Mutational refinement of a minibinder against phosphoheptose isomerase

The binder covered a surface of Hydrogenophilus phosphoheptose isomerase formed by the end of the last helix and its tail, a neighbouring helix, and a proline-rich loop. All structures and binding effects described here were computed, and none was measured.

Target sequence: MDLIEALSDRFAFQQSLYRETVDALAPPLAAAAEILAQTVLSGHRLWIVSGPGTHYLAAHFTERLWYGLERERPPFAAVHLPAATTPPHGQPLDVLAQPGDCVMILLGHEPSETIRAAMRTALEAGSPLIVIGHDPDEHIWSQLRGGDVPVALPELPPAQQDELLLFLLNALTETWEQLLFGELV

Starting 66-residue minibinder: SKYRVVPFRKDGEKRLRVEVRPDSKLTDEDLRRIRYVIYAYVKHYGLPEESVEKALERLEELEEER

Backbone model:
């Protein structure tokens, strides 16, 4: 095995992945950025519920929302709620979220009952929903309402799902920043 | 982008200005976003009173030009 050739193939795969998915992923990301902008304009906050295997990515995203990606700006009012693998229900969300808050759900590597409970809580409260991930059963998408945003990732190995998710979350942060604060010089 | 809201420093104090692209036409949504951003900067950083007044005067001018 030529290690440099193997690495080159990995780079080529990543380039193709971005090219092949941009048409499917860019429009829902733009819609998500608009929802995030409306959330803060209305004085509301974002609740980020992460599934198993994505907690560190969600925490990173939350910190970028607080401190900025590439610019100094006021923090976005966001709270990260990592989902437990042994769920009682969507309990912190049920108690803490207020009408008008936005809920973002990162499906994780393994769909969990806690993720499903959080989704039900958001649907019952009428909260705008942004759902990002891959659902092999595709049941998640049929529950969303016309104003909610599905960001459906392709089927990928978990590590590649994580890389794509990180890229999308950074792109979302930048897009939301540009929408409210204008483009960087 | 039709506009930018830009922090800068003058005499060691953080200040704010609103830049609008020439020939752009701002919508009501754009003006709401600019207003939100000005207040968010004031709330979080505590800008000098003069800078806040200047930013809000600029916003009023933009609202009248619409």

In the starting model, the binder's first strand ran along the target's C-terminal segment, with binder Val5 paired backbone to backbone with target Phe181. The binder's first helix lay across target Val40, Leu41, Leu180 and Phe181, and its far end met the target loop from Glu72 to Pro75. Each round mutated the running best, initially this design.

1. K14I, E29M and R33W together sent computed binding sharply down. Binder Lys14 and Arg33 had formed salt bridges with target Glu72 and Glu34, respectively, and binder Glu29 had hydrogen-bonded to target Gln38. The mutant could not be placed reliably. Replacing these polar partners with hydrophobic side chains was a plausible cause, although no single mutation could be blamed.

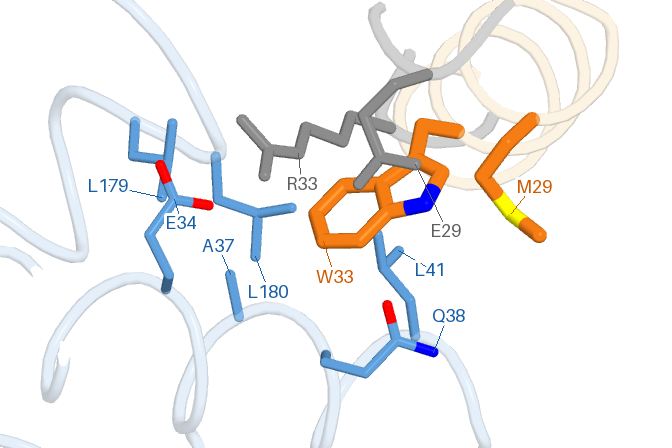
Binder mutations R33W and E29M near target Glu34, Gln38 and Leu41, with old side chains in gray, new ones in orange and target residues in blue. In every panel, a dashed line is a polar contact in that particular model; some don't hold up in repeat predictions, and the text doesn't count them.

2. P7N with Y45L was predicted to weaken binding. Binder Tyr45 had rested against target Glu72, Arg73 and Pro74 and hydrogen-bonded to the Arg73 backbone, whereas leucine reached only Glu72. A new hydrogen bond from binder Asn7 to target Glu72 apparently did not compensate.

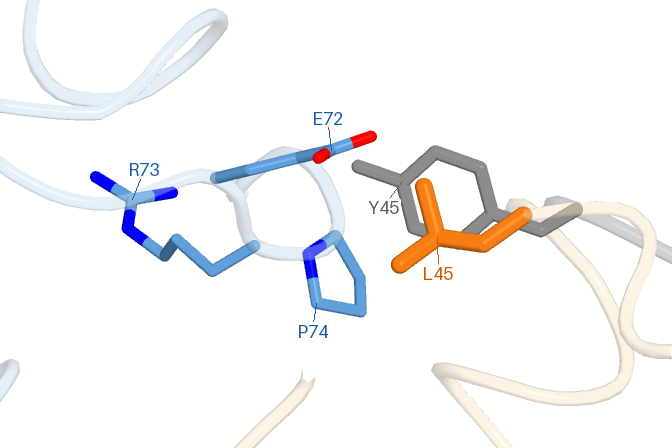
Binder mutation Y45L beside target Glu72, Arg73 and Pro74.

3. R4Q and V37A raised computed binding, and both were carried forward. Binder Gln4 exchanged arginine's contact with target Val185 for packing and a backbone hydrogen bond at Leu184. Binder Ala37 kept target Phe181 but lost Leu180, while binder Tyr3 gained backbone pairing with target Glu183. The smaller side chains may have let the strand settle closer, but their contributions were not separated.

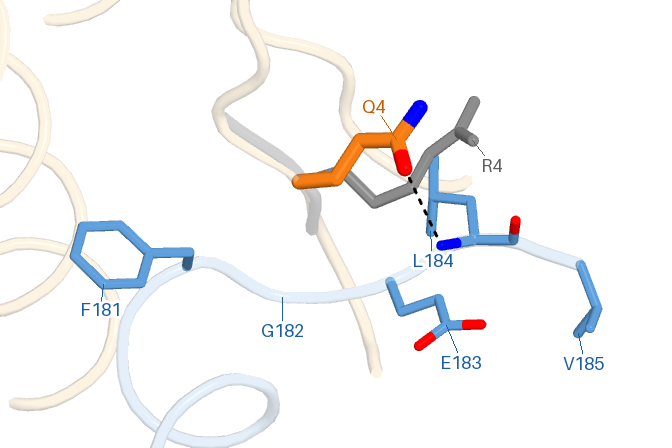
Binder mutation R4Q along target residues Phe181 to Val185.

4. Y3I, P7R and Y41L made the design far less likely to bind, by the model. Binder Tyr3 had hydrogen-bonded to the target backbone at Leu179 and Leu180, and binder Tyr41 at Glu72. Aliphatic side chains cannot make such bonds, but without a dependable pose this explanation remained tentative.

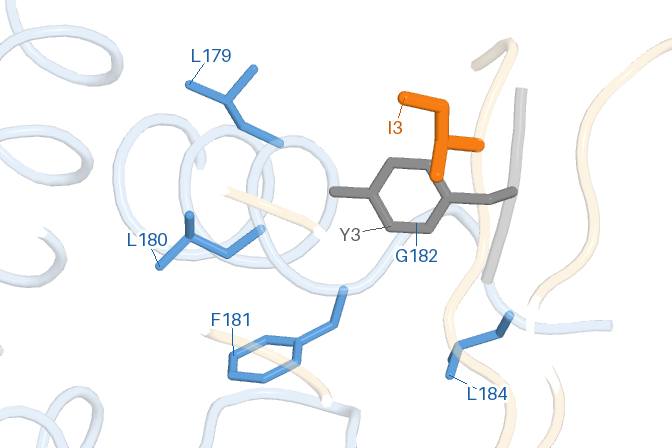
Binder mutation Y3I near target Leu179, Leu180 and Phe181.

5. The Q4F and V5F mutant was markedly inferior by the score. Binder Phe4 touched only target Val185, and binder Phe5 packed against target Phe181 without the former backbone pairing. Adjacent bulky rings probably pulled the strand out of alignment.

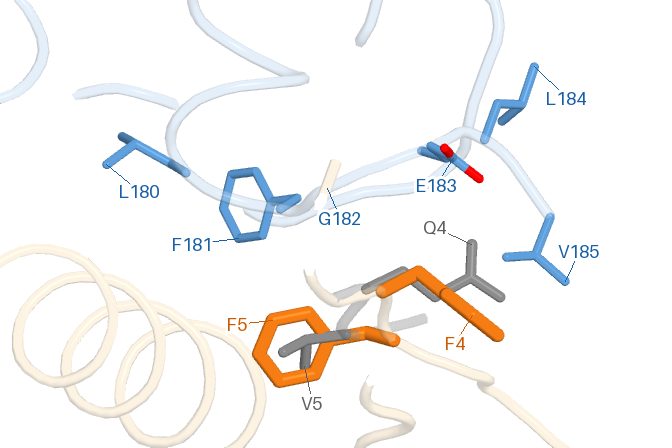
Binder mutations Q4F and V5F along target residues Leu180 to Val185.

6. With E19A, Y41W and H44K, computed binding went down. Binder Trp41 preserved tyrosine's packing but lost its hydrogen bond to the target Glu72 backbone. Binder Lys44 gained a salt bridge to that glutamate while leaving target Pro75, and binder Ala19 had no lasting contact. The added charge pair seemingly did not offset a poorer fit to the loop.

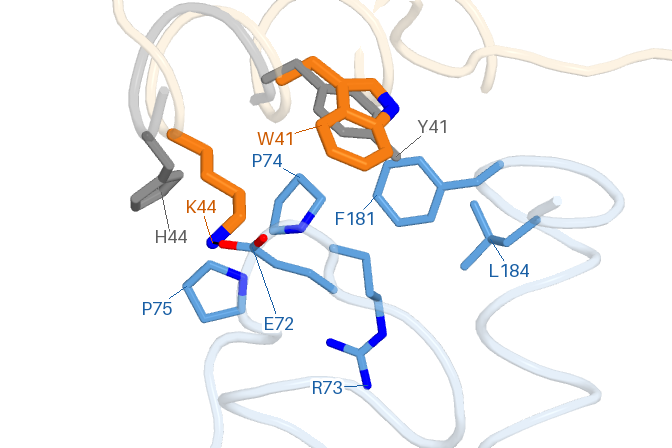
Binder mutations Y41W and H44K beside target Glu72 to Pro75 and Phe181.

7. K14E, Y36I and Y45R were predicted to weaken binding greatly, and no trustworthy complex emerged. The mutations reversed the charge facing target Glu72 and removed aromatic rings from both the target's Val40 and Leu41 patch and its proline-rich loop. Any of these changes could have contributed.

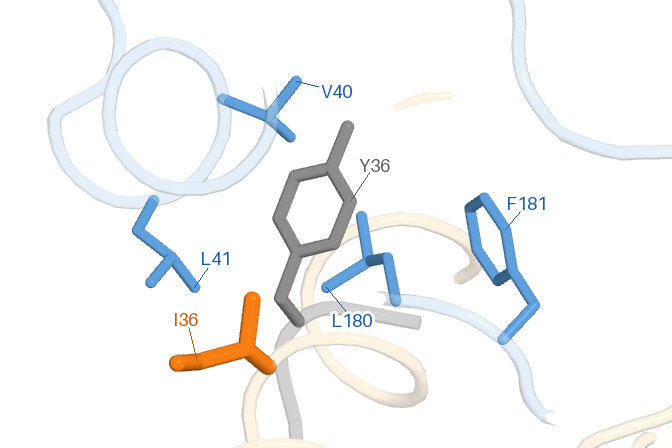
Binder mutation Y36I near target Val40, Leu41, Leu180 and Phe181.

8. Y3W alone was superior by the score and entered the running best. Binder Trp3 gave up tyrosine's side-chain hydrogen bonds but retained packing against target Leu180, Phe181 and Gly182 and backbone pairing with Glu183. Elsewhere, binder Ser1 paired with the target Glu183 backbone, and binder Arg32 hydrogen-bonded to target Gln38. The larger ring probably covered this nonpolar helix end more effectively.

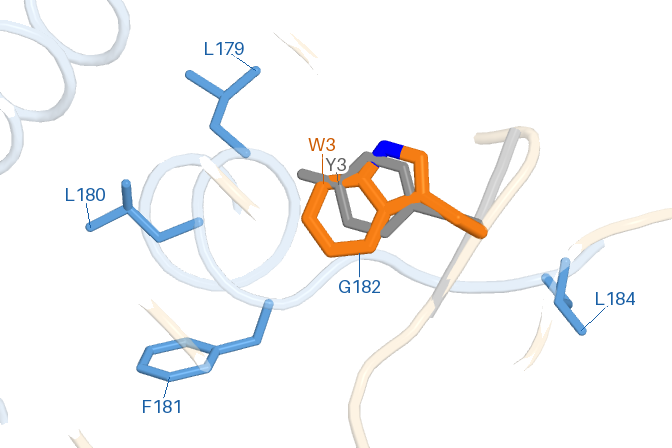
Binder mutation Y3W beside target Leu180, Phe181 and Gly182.

9. Y36W and P48K left the design less likely to bind, by the model. Binder Trp36 added target Phe181 to tyrosine's contacts, and binder position 48 made no persistent contact before or after. The contacts did not explain the decline.

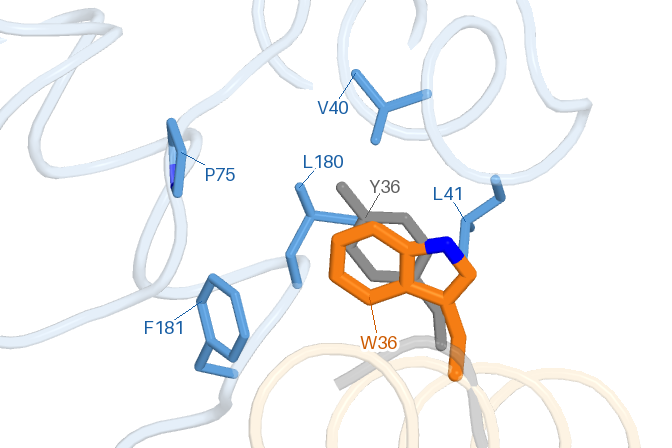
Binder mutation Y36W among target Val40, Leu41, Leu180 and Phe181.

10. W3Y with Y45R drove computed binding steeply down. Binder Tyr3 recovered its hydrogen bonds but lacked tryptophan's packing against target Leu180 and Phe181, and binder Arg45 lost hold of target Arg73 and Pro74. The fall exceeded the gain in round 8, suggesting that losing binder Tyr45 carried its own cost.

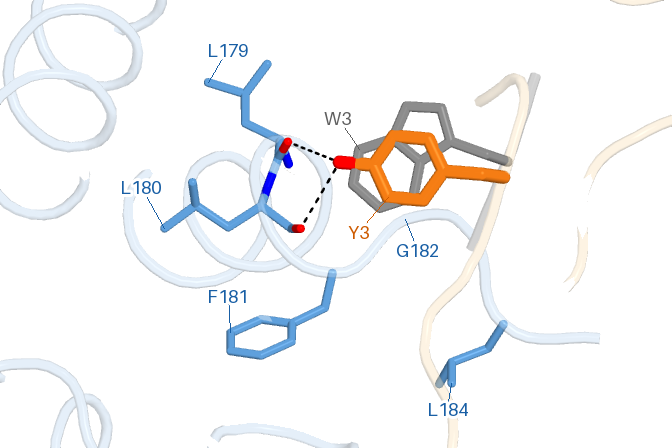
Binder mutation W3Y near target Leu179, Leu180 and Gly182.

11. E19I was predicted to weaken binding. Isoleucine touched target Leu184 just as glutamate had, so greater hydrophobicity brought no new partner. Binder Gln4 lost its hydrogen bond to the backbone of that leucine, but the contacts did not establish a cause.

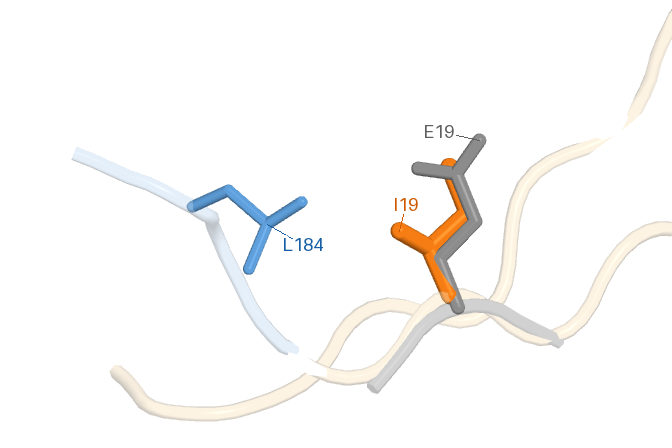
Binder mutation E19I beside target Leu184.

12. A37Y proved far inferior by the score. Binder Ala37 had sat directly against target Phe181, at a position that had also accommodated valine. The tyrosine mutant had no reliable placement, most likely because its ring was too large for the space between the helices.

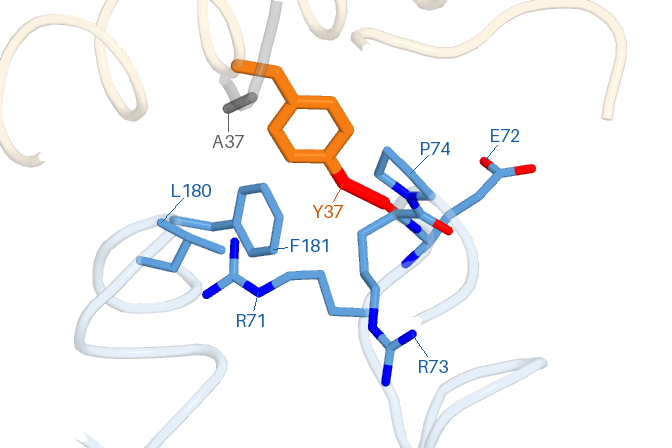
Binder mutation A37Y near target Pro74, Leu180 and Phe181.

13. Q4V left computed binding essentially unchanged, and the running best kept glutamine. Binder Val4 maintained packing against target Gly182, Glu183 and Leu184 without the hydrogen bond to the Leu184 backbone. That bond therefore appeared dispensable, making it a doubtful explanation for round 11.

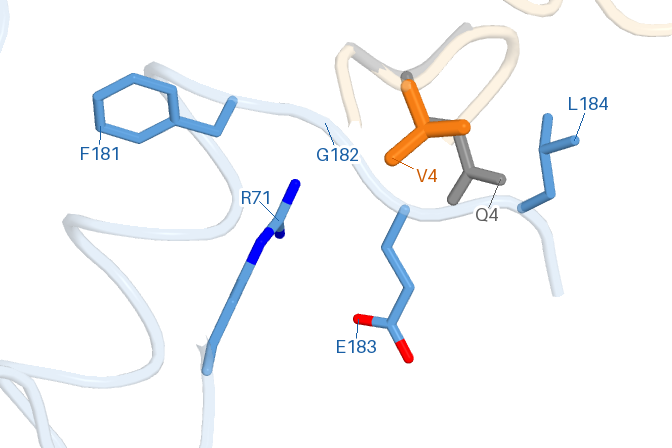
Binder mutation Q4V beside target Gly182, Glu183 and Leu184.

14. R21L, Y39N and A40Q were predicted to strengthen binding, and all were retained. Binder Leu21 replaced arginine's hydrogen bond to the target Val185 backbone with packing against Leu184. Binder Gln40 touched target Pro74 as alanine had, and binder position 39 stayed out of contact. The nonpolar pairing of leucines was a plausible benefit, but it was never tested alone.

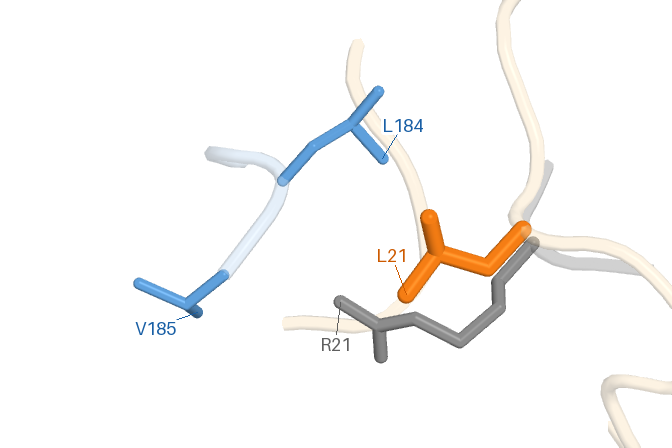
Binder mutation R21L near target Leu184 and Val185.

15. After K2G, P7V and Y36W, computed binding went down. Binder Trp36 gained contact with target Phe181 and a hydrogen bond to the Val40 backbone, binder Val7 still touched target Glu72, and binder Gly2 only grazed the tail. However, binder Ser1 and Gln4 lost hydrogen bonds to that tail, possibly reflecting a looser strand.

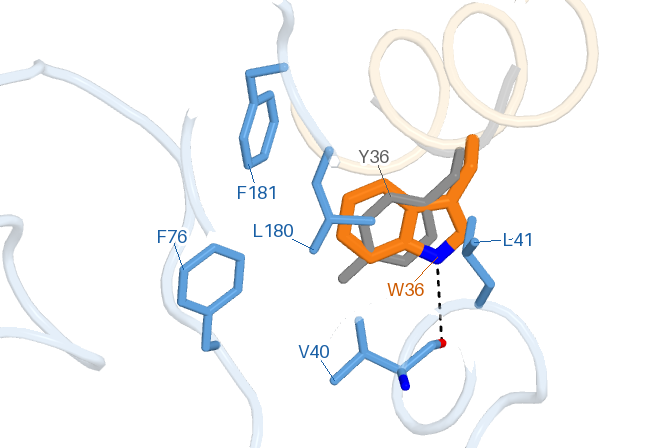
Binder mutation Y36W near target Val40, Leu41, Phe76 and Phe181.

16. Y36I by itself made the design much less likely to bind, by the model. Binder Tyr36 had spanned target Val40, Leu41 and Leu180, whereas isoleucine reached only Leu41. Binder Trp3 also lost target Leu180, and binder Glu29 its bond to target Gln38. The shorter, branched side chain apparently could not bridge the two target helices.

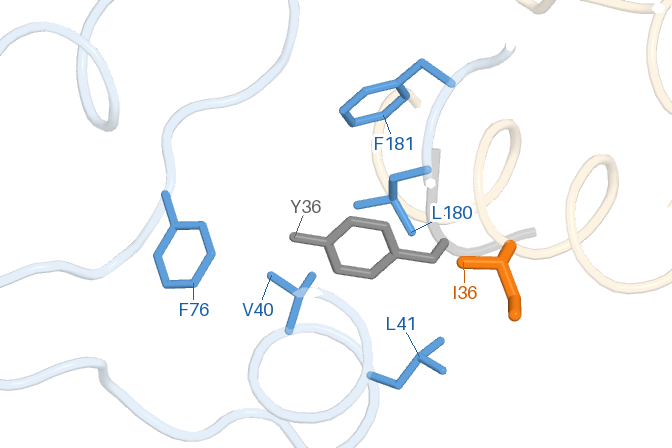
Binder mutation Y36I beside target Val40, Leu41 and Leu180.

17. The combination of P7V, K25R and Y36W was inferior by the score. Binder Trp36 again added target Phe181, binder Val7 kept target Glu72, and binder Arg25 made no stable contact. The contacts offered no clear cause. Every design with Trp36 had fallen behind, which cast suspicion on it, although other mutations always accompanied it.

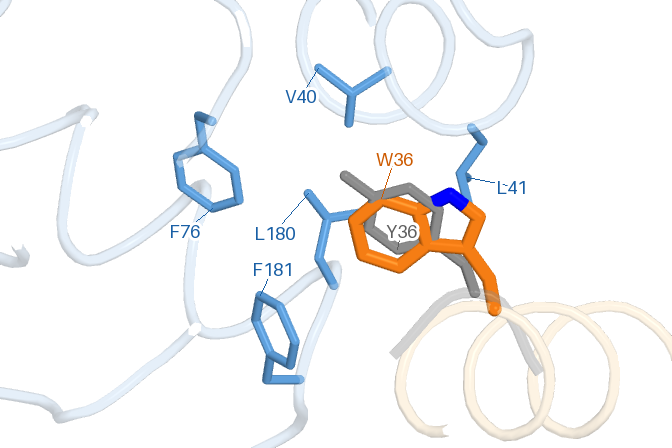
Binder mutation Y36W with target Val40, Leu41, Leu180 and Phe181.

The best design overall came from round 14 and carried Y3W, R4Q, R21L, V37A, Y39N and A40Q. It was far superior to the start by the score, and its interface was predicted with confidence.

Final sequence: SKWQVVPFRKDGEKRLRVEVLPDSKLTDEDLRRIRYAINQYVKHYGLPEESVEKALERLEELEEER

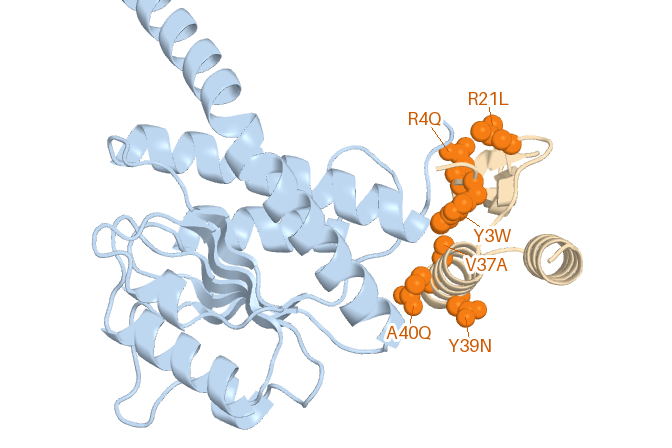
The whole final complex, with the target in pale blue, the binder in pale orange and side chains that differ from the start as orange spheres.

Along the target's tail, the predictions favored a binder strand paired with the backbone of target Phe181 and Glu183. Tryptophan was preferred to tyrosine at binder position 3, glutamine and valine served about equally at 4, and phenylalanines at 4 and 5 together were disfavored. Near target Leu184, binder Leu21 belonged to a favorable combination, but isoleucine was inferior to glutamate at 19, so added hydrophobicity was no general remedy.

Over the target's nonpolar patch, the predictions favored tyrosine at binder position 36 and a small side chain at 37. Isoleucine at 36 and tyrosine at 37 were the clearest substitutions to avoid, with weaker evidence against tryptophan at 36. The favored designs also kept binder Tyr41, His44 and Tyr45 around target Pro74, and binder Lys14, Glu29 and Arg33 opposite target Glu72, Gln38 and Glu34, respectively. Because these residues were changed only in combination, the predictions supported preserving the aromatic and polar groups without establishing the worth of each member.